Mutating a nanobody against a plasmid pRiA4b Orf3-like protein

The target was a plasmid pRiA4b Orf3-like domain-containing protein from Hyphomicrobiales, possibly just one domain of it.

Target sequence: MFKASNAVQIHISLDEIEPEVWRRLVLPSDWNLEHLHLAIQAAFNWWNYHLHEFRIGGLRYGDVELLSDGDADDPRVFDFRGVRLRDFDQGAIFGYLYDFGDSWSHSIEVEEFLALDTAPKLGTCIDGARARPPEDVGGVPGYERFLEIMSDKADLKPSAGVVDISTLSGLTSMSRTRMSATL

Starting nanobody, numbered sequentially along the chain: QVQLVESGGGLVQAGGSLRLSCAASRRMLKYYDMAWFRQAPGKEREFVAKINHKGDSTTYGDSVKGRFTISRDNAEYLVYLQMDSLKPEDTAVYYCAAIHGVGDGTDEELFEYWGQGTQVTVSS

A model of the two together, with the target as the first chain:
């Protein structure tokens, strides 16, 4: 049992991409996974247009209203609003999947519980690197293809729609910032 | 896309040794516990071994304790199963699997990613 706290420091990394695309956040420890979902969306500048879920110890957590229409053989989805950040042990690692088509899998590590002088009401992104891949690029395989096209100036223009190249230049590090996770 | 690819299977005589490898795509292993399962013909898939994401905690099925050793090389994105003192009953398809590193679960339905399997045959 960890000590009581008012904040938690977490590290979030986008799986399968090198160099690492990641963010470090400090969030109120009494936030639940719905708040965390919004914080991740804000920290990576995702559009929040796709389904999402958490995978914790192999179990699925998410918005049960949005995810309840799955195949009868699909594993049960637990309501993610019932899980708070303070419910995790320090050092716990779990997953966050955004966009079931593109399969943007993130790994989340609970780094440290904090007792700040003033309990935070907002999330803060305190560090990070690189911009996320473009939305709807076709997952990691599509992103790799996108990067090949951008690096080979002898090839023809991409046939897909407009892609915001500015997100590829990446956040190499960030100073402390405030996020609008609650909107 | 996460992919797990097993290799190193083959035919070996009882009492012999074999080393299986599991290659993961990219940075997957840093955040995942890795495991080996096996399935003999006509039997249920059976837990063999698990190693946590840091490589400092391992769990073994009762039938392989003392004979098999799981290890990982996160810099090379590899997981190994060293199998010593092999018996005919170790004959099976061996599968590599991955789960995010929280909890100590070994039930196969909890694992998120699976390899295609590699055949190990132990002749008497």
């Amino acid at each position: 049992m960890f000590k009581a706290s008012n904040a938690v420091q977490i590290h979030i990394s986008l799986d399968e991409i090198e160099p690492e695309v990641w963010r470090r956040l400090v969030l109120p420890s009494d936030w639940n996974l719905e708040h965390l979902h919004l914080a991740i969306q804000a920290a990576f500048n995702w559009w929040n247009y796709h389904l999402h879920e958490f995978r914790i110890g192999g179990l699925r957590y998410g918005d049960v209203e949005l995810l309840s229409d799955g195949d009868a053989d699909d594993p049960r989805v637990f309501d993610f609003r019932g899980v708070r950040l303070r419910d995790f042990d320090q050092g716990a690692i779990f997953g966050y999947l955004y966009d079931f088509g593109d399969s943007w899998s993130h790994s989340i590590e609970v780094e440290e519980f904090l007792a700040l002088d003033t309990a935070p009401k907002l999330g803060t992104c305190i560090d990070g690197a690189r911009a996320r891949p473009p939305e709807d690029v076709g997952g990691v395989p599509g992103y790799e293809r996108f990067l090949e096209i951008m690096s080979d100036k002898a090839d023809l223009k991409p046939s897909a729609g407009v892609v915001d190249i500015s997100t590829l230049s990446g956040l190499t590090s960030m100073s402390r910032t405030r996020m609008s996770a609650t909107l | 896309q996460v992919q797990l690819v097993e290799s190193g299977g083959g035919l070996v005589q009882a009492g012999g040794s074999l080393r299986l490898s599991c290659a993961a795509s990219r940075r997957m292993l840093k955040y995942y516990d890795m495991a080996w399962f096996r399935q003999a013909p006509g039997k249920e898939r059976e837990f063999v071994a698990k190693i946590n994401h840091k490589g400092d905690s391992t769990t073994y099925g009762d039938s392989v304790k003392g004979r098999f050793t799981i290890s990982r090389d996160n810099a090379e994105y590899l997981v190994y199963l060293q199998m010593d003192s092999l018996k005919p009953e170790d004959t099976a398809v061996y599968y590599c699997a991955a789960i995010h590193g929280v909890g100590d679960g070994t039930d196969e339905e909890l694992f998120e990613y699976w390899g295609q399997g590699t055949q190990v045959t132990v002749s008497s």

Every structure and binding effect described here was computed, and none was measured.

Candidate 1 combined K30N in CDR1 with H100N and Y113N in CDR3. K30 had formed a salt bridge with target E20, and Y113 had only grazed target S105. H100 had rested on target I93, F94, G95 and S107, hydrogen bonding to S107 and the G95 backbone. Predicted binding was sharply reduced, and no reliable pose emerged. Asparagine lacks both lysine's charge and histidine's flat ring, so either loss could have mattered. The starting design remained the template, the best so far and the basis for the next candidate.

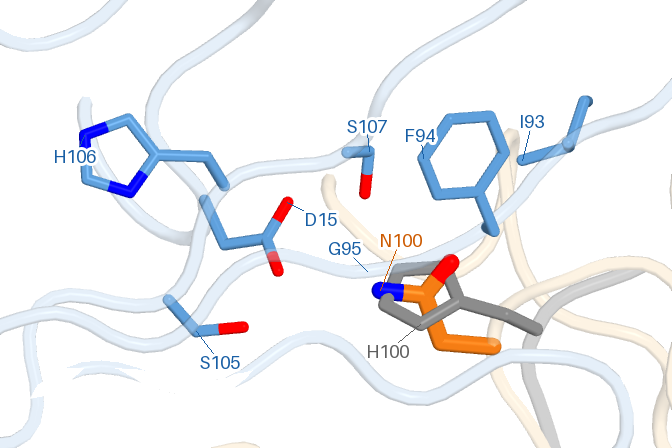
H100N laid onto the earlier pose near target I93, F94, G95 and S107, with the old side chain gray, the new one orange and target residues blue. Dashes in these pictures mark polar contacts in a single prediction; the description keeps to bonds found in a majority of the models.

Candidate 2 carried only V102N, in CDR3, where valine had packed against target I56 and I93. It scored above the template. N102 lay against target A92 and hydrogen bonded to the I93 backbone, suggesting that this strand edge suited a polar amide. Binder R27 also reached the target I17 backbone, while the K30 salt bridge and a backbone bond between binder G101 and target I93 disappeared. V102N was carried forward.

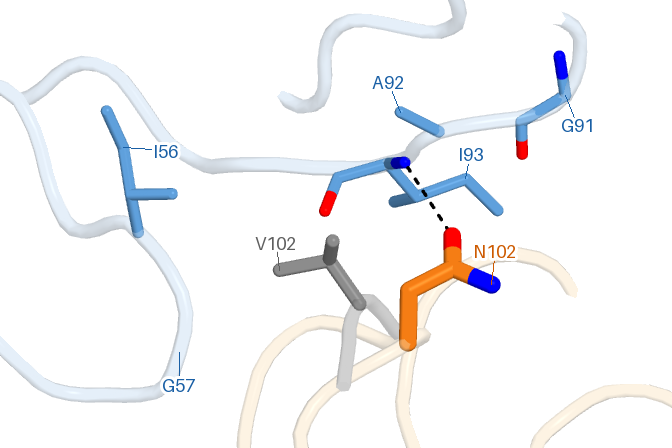
V102N beside target I56, A92 and I93.

Candidate 3 made two CDR1 mutations, Y32F and D33G. Y32 had hydrogen bonded to target D15, whereas D33 had no consistent contact. The pair was predicted to be beneficial. F32 packed on D15, G33 stayed clear of the target, and binder M28 settled against target E16. R27 lost its bond to I17, and N102 its packing on A92. Removing a negative charge near an acidic surface may have helped, as may glycine's flexibility, but neither mutation was tested alone. Both entered the template.

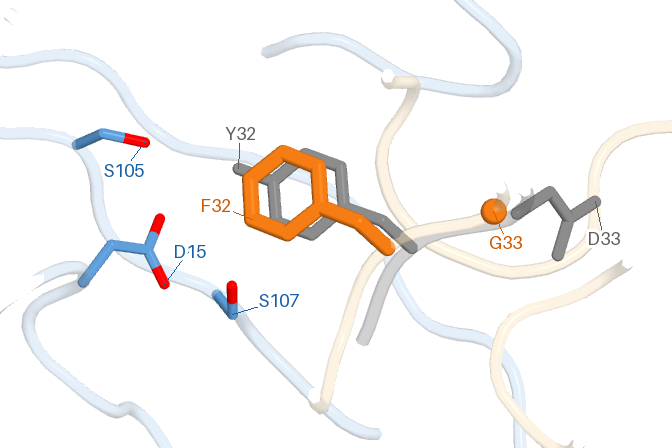
Y32F and D33G, with target D15, S105 and S107.

Candidate 4 altered CDR3 with I99N, H100R and L110P. I99 had packed on target G57 and G58, and L110 on G58 and L59. H100 had covered target F94, G95 and S107 and hydrogen bonded to D15, S107 and the H106 backbone. This candidate was expected to be a much weaker binder and was dropped. R100 looked well placed, with a salt bridge to D15 and hydrogen bonds to S105 and S107. However, N99 left the target, P110 kept only G58, and binder M28, F32 and E112 lost their packing. Proline may have distorted the loop, or arginine may have displaced its neighbors.

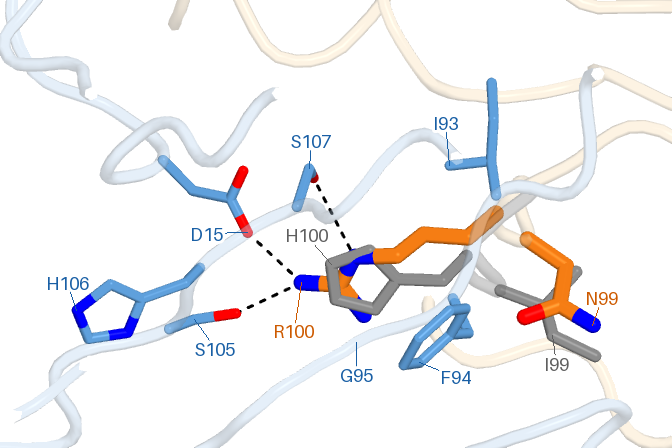
H100R and I99N, with target D15, I93, F94, G95, S105 and S107.

Candidate 5 brought together M28T and Y31E in CDR1 and I99H in CDR3. M28 had touched target E16, and I99 the G57–G58 turn. Y31 had lain across target S13, I93 and S107, with a hydrogen bond to E20. The result scored far below the template, which stayed in place. There was no trustworthy pose to inspect. One plausible cause was Y31E, which removed an aromatic ring and put a negative charge near target E20.

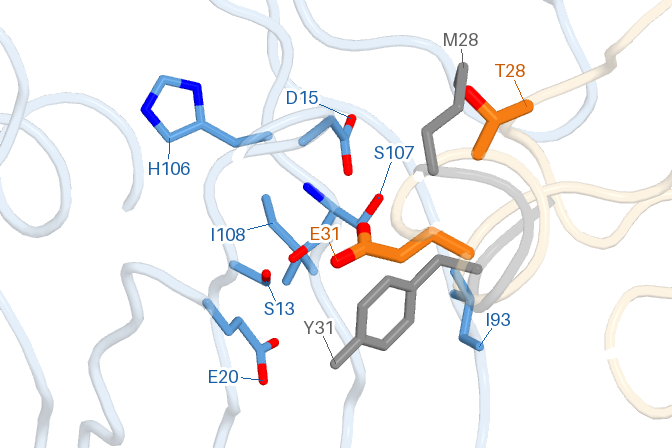
Y31E and M28T laid onto the earlier pose, near target S13, E20, I93 and S107.

Candidate 6 was the single mutation I99Q, replacing the side chain that packed on target G57 and G58. Predicted binding was essentially unchanged. Glutamine only brushed the glycines, which suggested that isoleucine's packing there had contributed little. The template kept I99.

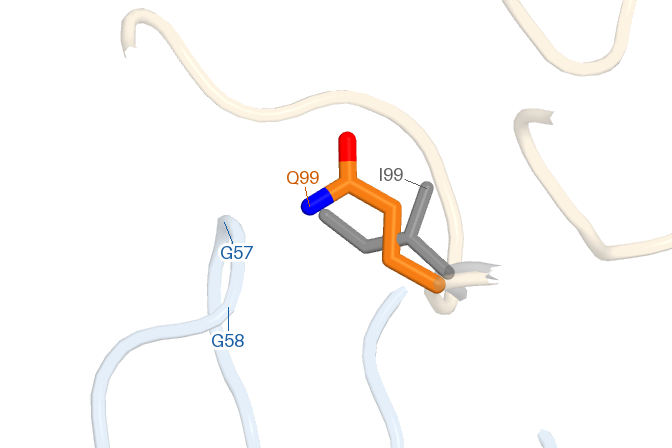
I99Q next to target G57 and G58.

Candidate 7 made three CDR3 mutations: I99V, E109S and Y113R. I99 had sat against target G57 and G58, binder E109 had no lasting contact, and Y113 had hydrogen bonded to target S105. Predicted binding was improved. R113 kept the S105 bond and added a salt bridge to target E16. S109 packed on target P75 and hydrogen bonded through its backbone to R55, while V99 hardly met the glycines. Binder R27 gained hydrogen bonds to target S13 and the L14 and I17 backbones, although binder V2, R26 and M28 gave up contacts with E16. A more positive binder probably suited the acidic target loop, but the credit could not be divided. All three mutations joined the template.

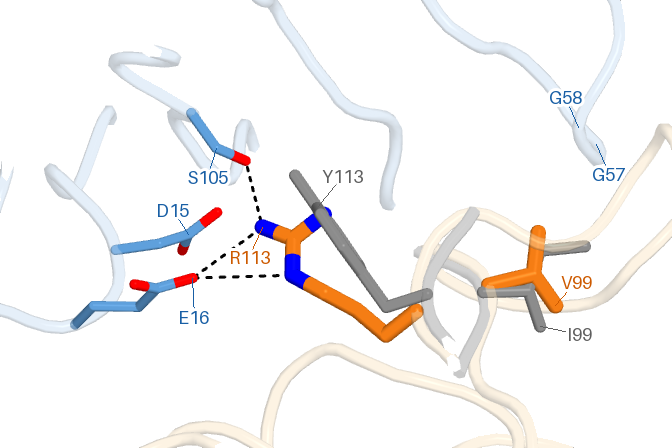
Y113R and I99V, with target D15, E16, G57, G58 and S105.

Candidate 8 consisted of R27K, Y31L and S109L. R27 had hydrogen bonded to target S13, L14 and I17, formed a salt bridge with E18 and leaned on E20. Y31 had spanned target S13, I93 and S107, and S109 had contacted R55 and P75. The set was predicted to be strongly deleterious and was discarded. K27 held S13 and L14 and paired with E20, but lost I17 and E18. L31 no longer reached S13, and binder D104 came away from target G57. L109 preserved serine's contacts, so suspicion fell on CDR1: lysine cannot hydrogen bond in as many directions as arginine, and leucine covers less surface than tyrosine.

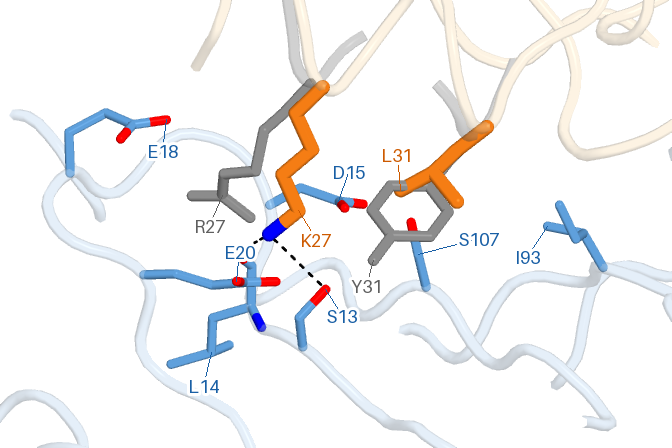
R27K and Y31L among target S13, L14, E18, E20, I93 and S107.

Candidate 9 combined Y31E, D104S and L110N. Y31 had packed on target S13, I93 and S107, and L110 on G58 and L59. D104 had rested against target G57, joined to it by a backbone-to-backbone hydrogen bond. Predicted binding fell steeply, with no dependable pose, and the template stood. Y31E had now appeared in two such results with different partners, which pointed toward the tyrosine without isolating it.

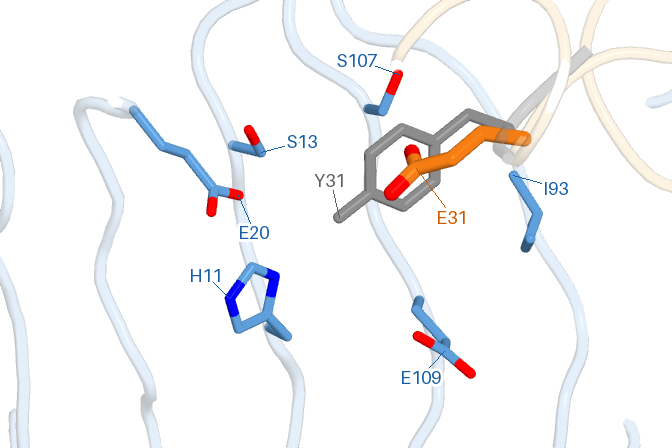
Y31E laid onto the earlier pose, facing target S13, E20, I93 and S107.

Candidate 10 changed only S109N, at the residue that packed on target P75 and bonded through its backbone to R55. It scored about level with the template. Asparagine kept both contacts, as leucine had, consistent with an interaction that depended more on the main chain than on the side chain. S109 was retained.

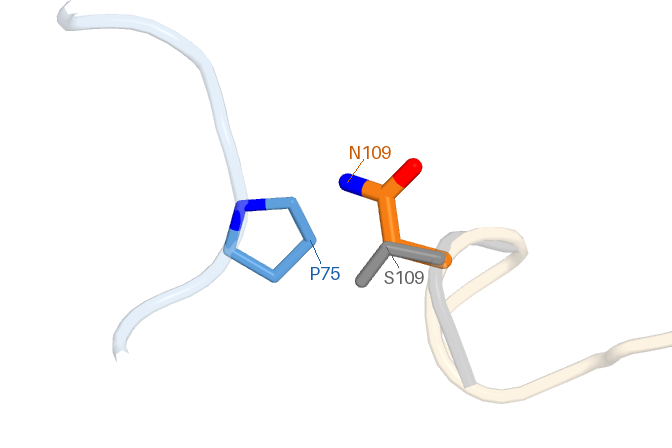
S109N beside target P75.

Candidate 11 paired H100N with G103Y. H100 had hydrogen bonded to target D15 and S107 while covering I93, F94, G95 and S107, and G103 had only skimmed target G57. This pair was expected to give a far weaker binder and was not kept. The model found no convincing pose. Asparagine may have been too small to replace the ring, or tyrosine too bulky for the tip of CDR3.

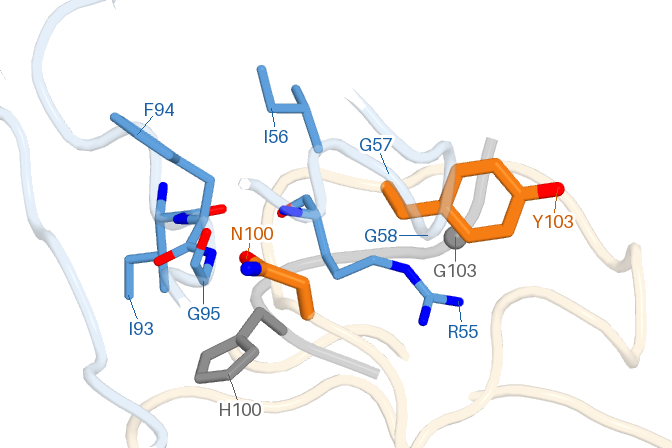
H100N and G103Y laid onto the earlier pose, near target G57, G58, I93, F94 and G95.

Candidate 12 joined L110N to the reversion R113Y. L110 had packed on target G58 and L59, and R113 had engaged E16 and S105. Predicted binding was reduced, so the template stayed. N110 traded its packing for a hydrogen bond to the target G57 backbone, and Y113 lost the salt bridge and scarcely reached S105. Binder D104 let go of G57, and R27 of target L14. New contacts from binder V2, R27 and K30 to target E16, E18 and E20 apparently did not make up for these losses.

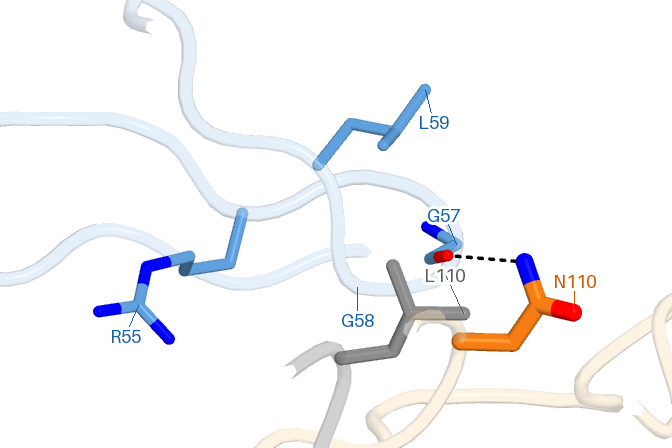
L110N with target R55, G57, G58 and L59.

Candidate 13 carried R26N and G103A. R26 had formed a salt bridge with target E18, and G103 had lightly touched G57. The combination was predicted to be neutral and was not adopted. N26 lay against target E16 and hydrogen bonded to its backbone, and A103 remained marginal. Binder R27 added packing on E18, and Y31 regained its bond to target E20. The R26 salt bridge therefore seemed replaceable, perhaps because R27 already served E18.

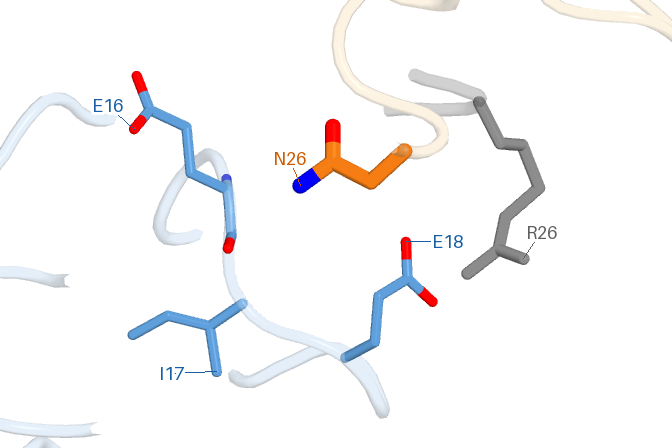
R26N near target E16, I17 and E18, with the old binder laid onto the new pose.

Candidate 14 made H100S and D104N. H100 had bridged target D15 and S107 and covered I93 through G95, while D104 had held target G57. It scored well below the template, by a large margin, and was set aside. No credible pose was obtained. Since asparagine could in principle keep the backbone bond at 104, shrinking H100 seemed the likelier cause, although D104N might also have reshaped the loop.

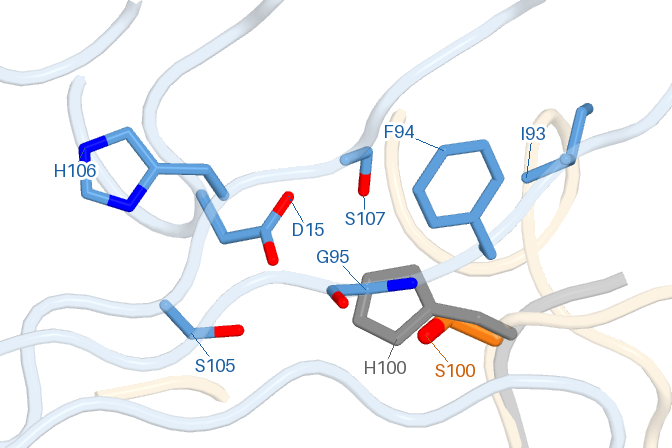
H100S laid onto the earlier pose, with target D15, I93, F94, G95 and S107.

Candidate 15 combined Y31F, F32Y and G101A. Y31 had packed on target S13, I93 and S107, F32 had rested on D15, and G101 had just grazed I93. These mutations were predicted to be highly deleterious, leaving the template as it was. F31 kept tyrosine's packing, Y32 hydrogen bonded to D15, and A101 still made little contact. Binder H100 lost its bond to D15, however, and D104 detached from target G57. Y32 may have competed with H100, or alanine may have strained CDR3, but the contacts did not fully explain so large a drop.

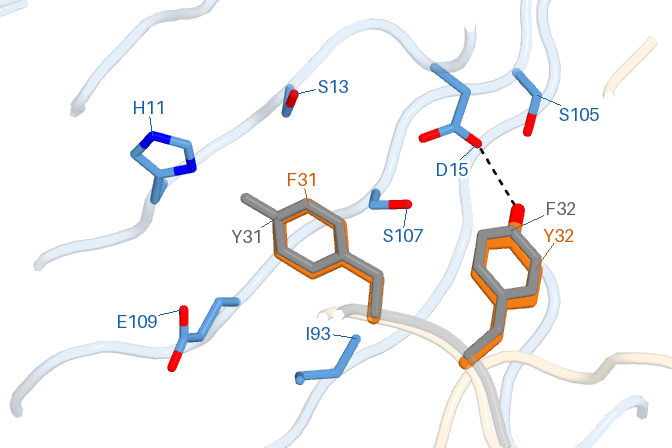
Y31F and F32Y, with target S13, D15, I93 and S107.

Candidate 16 paired H100W with R113Y. H100 had covered target I93, F94, G95 and S107 and bonded to D15 and S107, while R113 had held E16 and S105. It was expected to be a weaker binder and was not carried forward. W100 kept the packing and the S107 bond and extended to target R55, but lost D15. Y113 only brushed S105, and the backbone bonds from binder D104 and S109 vanished. Binder V2, R27 and K30 gained the same contacts as in candidate 12. That resemblance implicated the shared R113Y and left tryptophan's own effect uncertain.

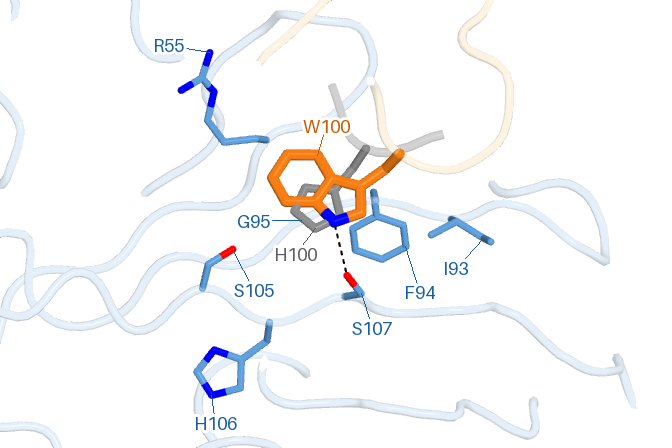
H100W against target R55, I93, F94, G95 and S107.

Candidate 17 introduced Y31S and E112P. Y31 had stretched over target S13, I93 and S107, and E112 had packed against target R55. Predicted binding was greatly reduced, no pose could be assigned with confidence, and the template was kept. Serine was probably too small to cover the strands, and proline could have disturbed the base of CDR3.

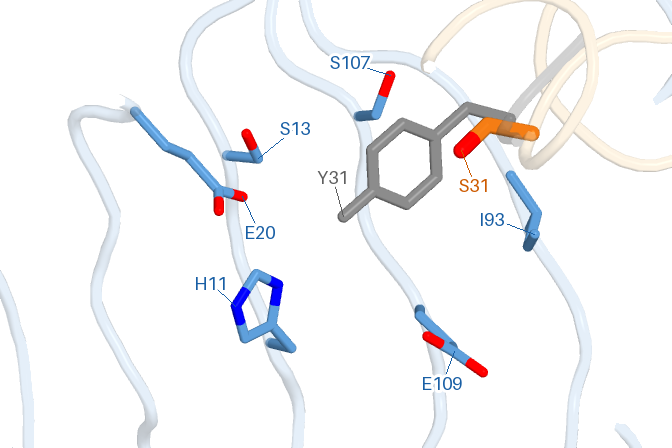
Y31S laid onto the earlier pose, near target S13, E20, I93 and S107.

The best design overall was candidate 7, carrying Y32F, D33G, I99V, V102N, E109S and Y113R. It was expected to be a much stronger binder than the starting nanobody, and its interface was modelled with confidence.

Final sequence: QVQLVESGGGLVQAGGSLRLSCAASRRMLKYFGMAWFRQAPGKEREFVAKINHKGDSTTYGDSVKGRFTISRDNAEYLVYLQMDSLKPEDTAVYYCAAVHGNGDGTDESLFERWGQGTQVTVSS

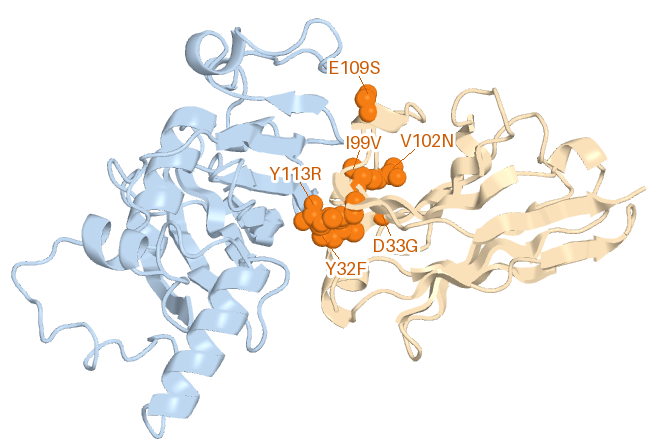
The whole final complex, with the target pale blue, the binder pale orange and side chains that differ from the start as orange spheres.

What the predictions favored against this target was, first, flat rings over the strands around target S13, I93, F94, G95 and S107. Binder Y31 and H100 supplied them, with histidine also bonding to D15 and S107. Every candidate that changed either residue scored lower, although always alongside other mutations. The acidic target loop from D15 to E20 favored arginine at binder positions 27 and 113, and phenylalanine at 32 sat well beside D15 as part of a beneficial pair.

In CDR3, the predictions favored asparagine over valine at 102, the only gain traced to a single mutation. They also favored keeping the main chain at 104 and 109 against target G57 and R55, with leucine at 110 on G58 and L59. Binder positions 26, 99 and 109 tolerated some polar replacements. The changes to avoid, judging from combined mutations, were small or acidic residues at 31, small ones at 100, loss of arginine at 27 or 113, and proline at 110 or 112.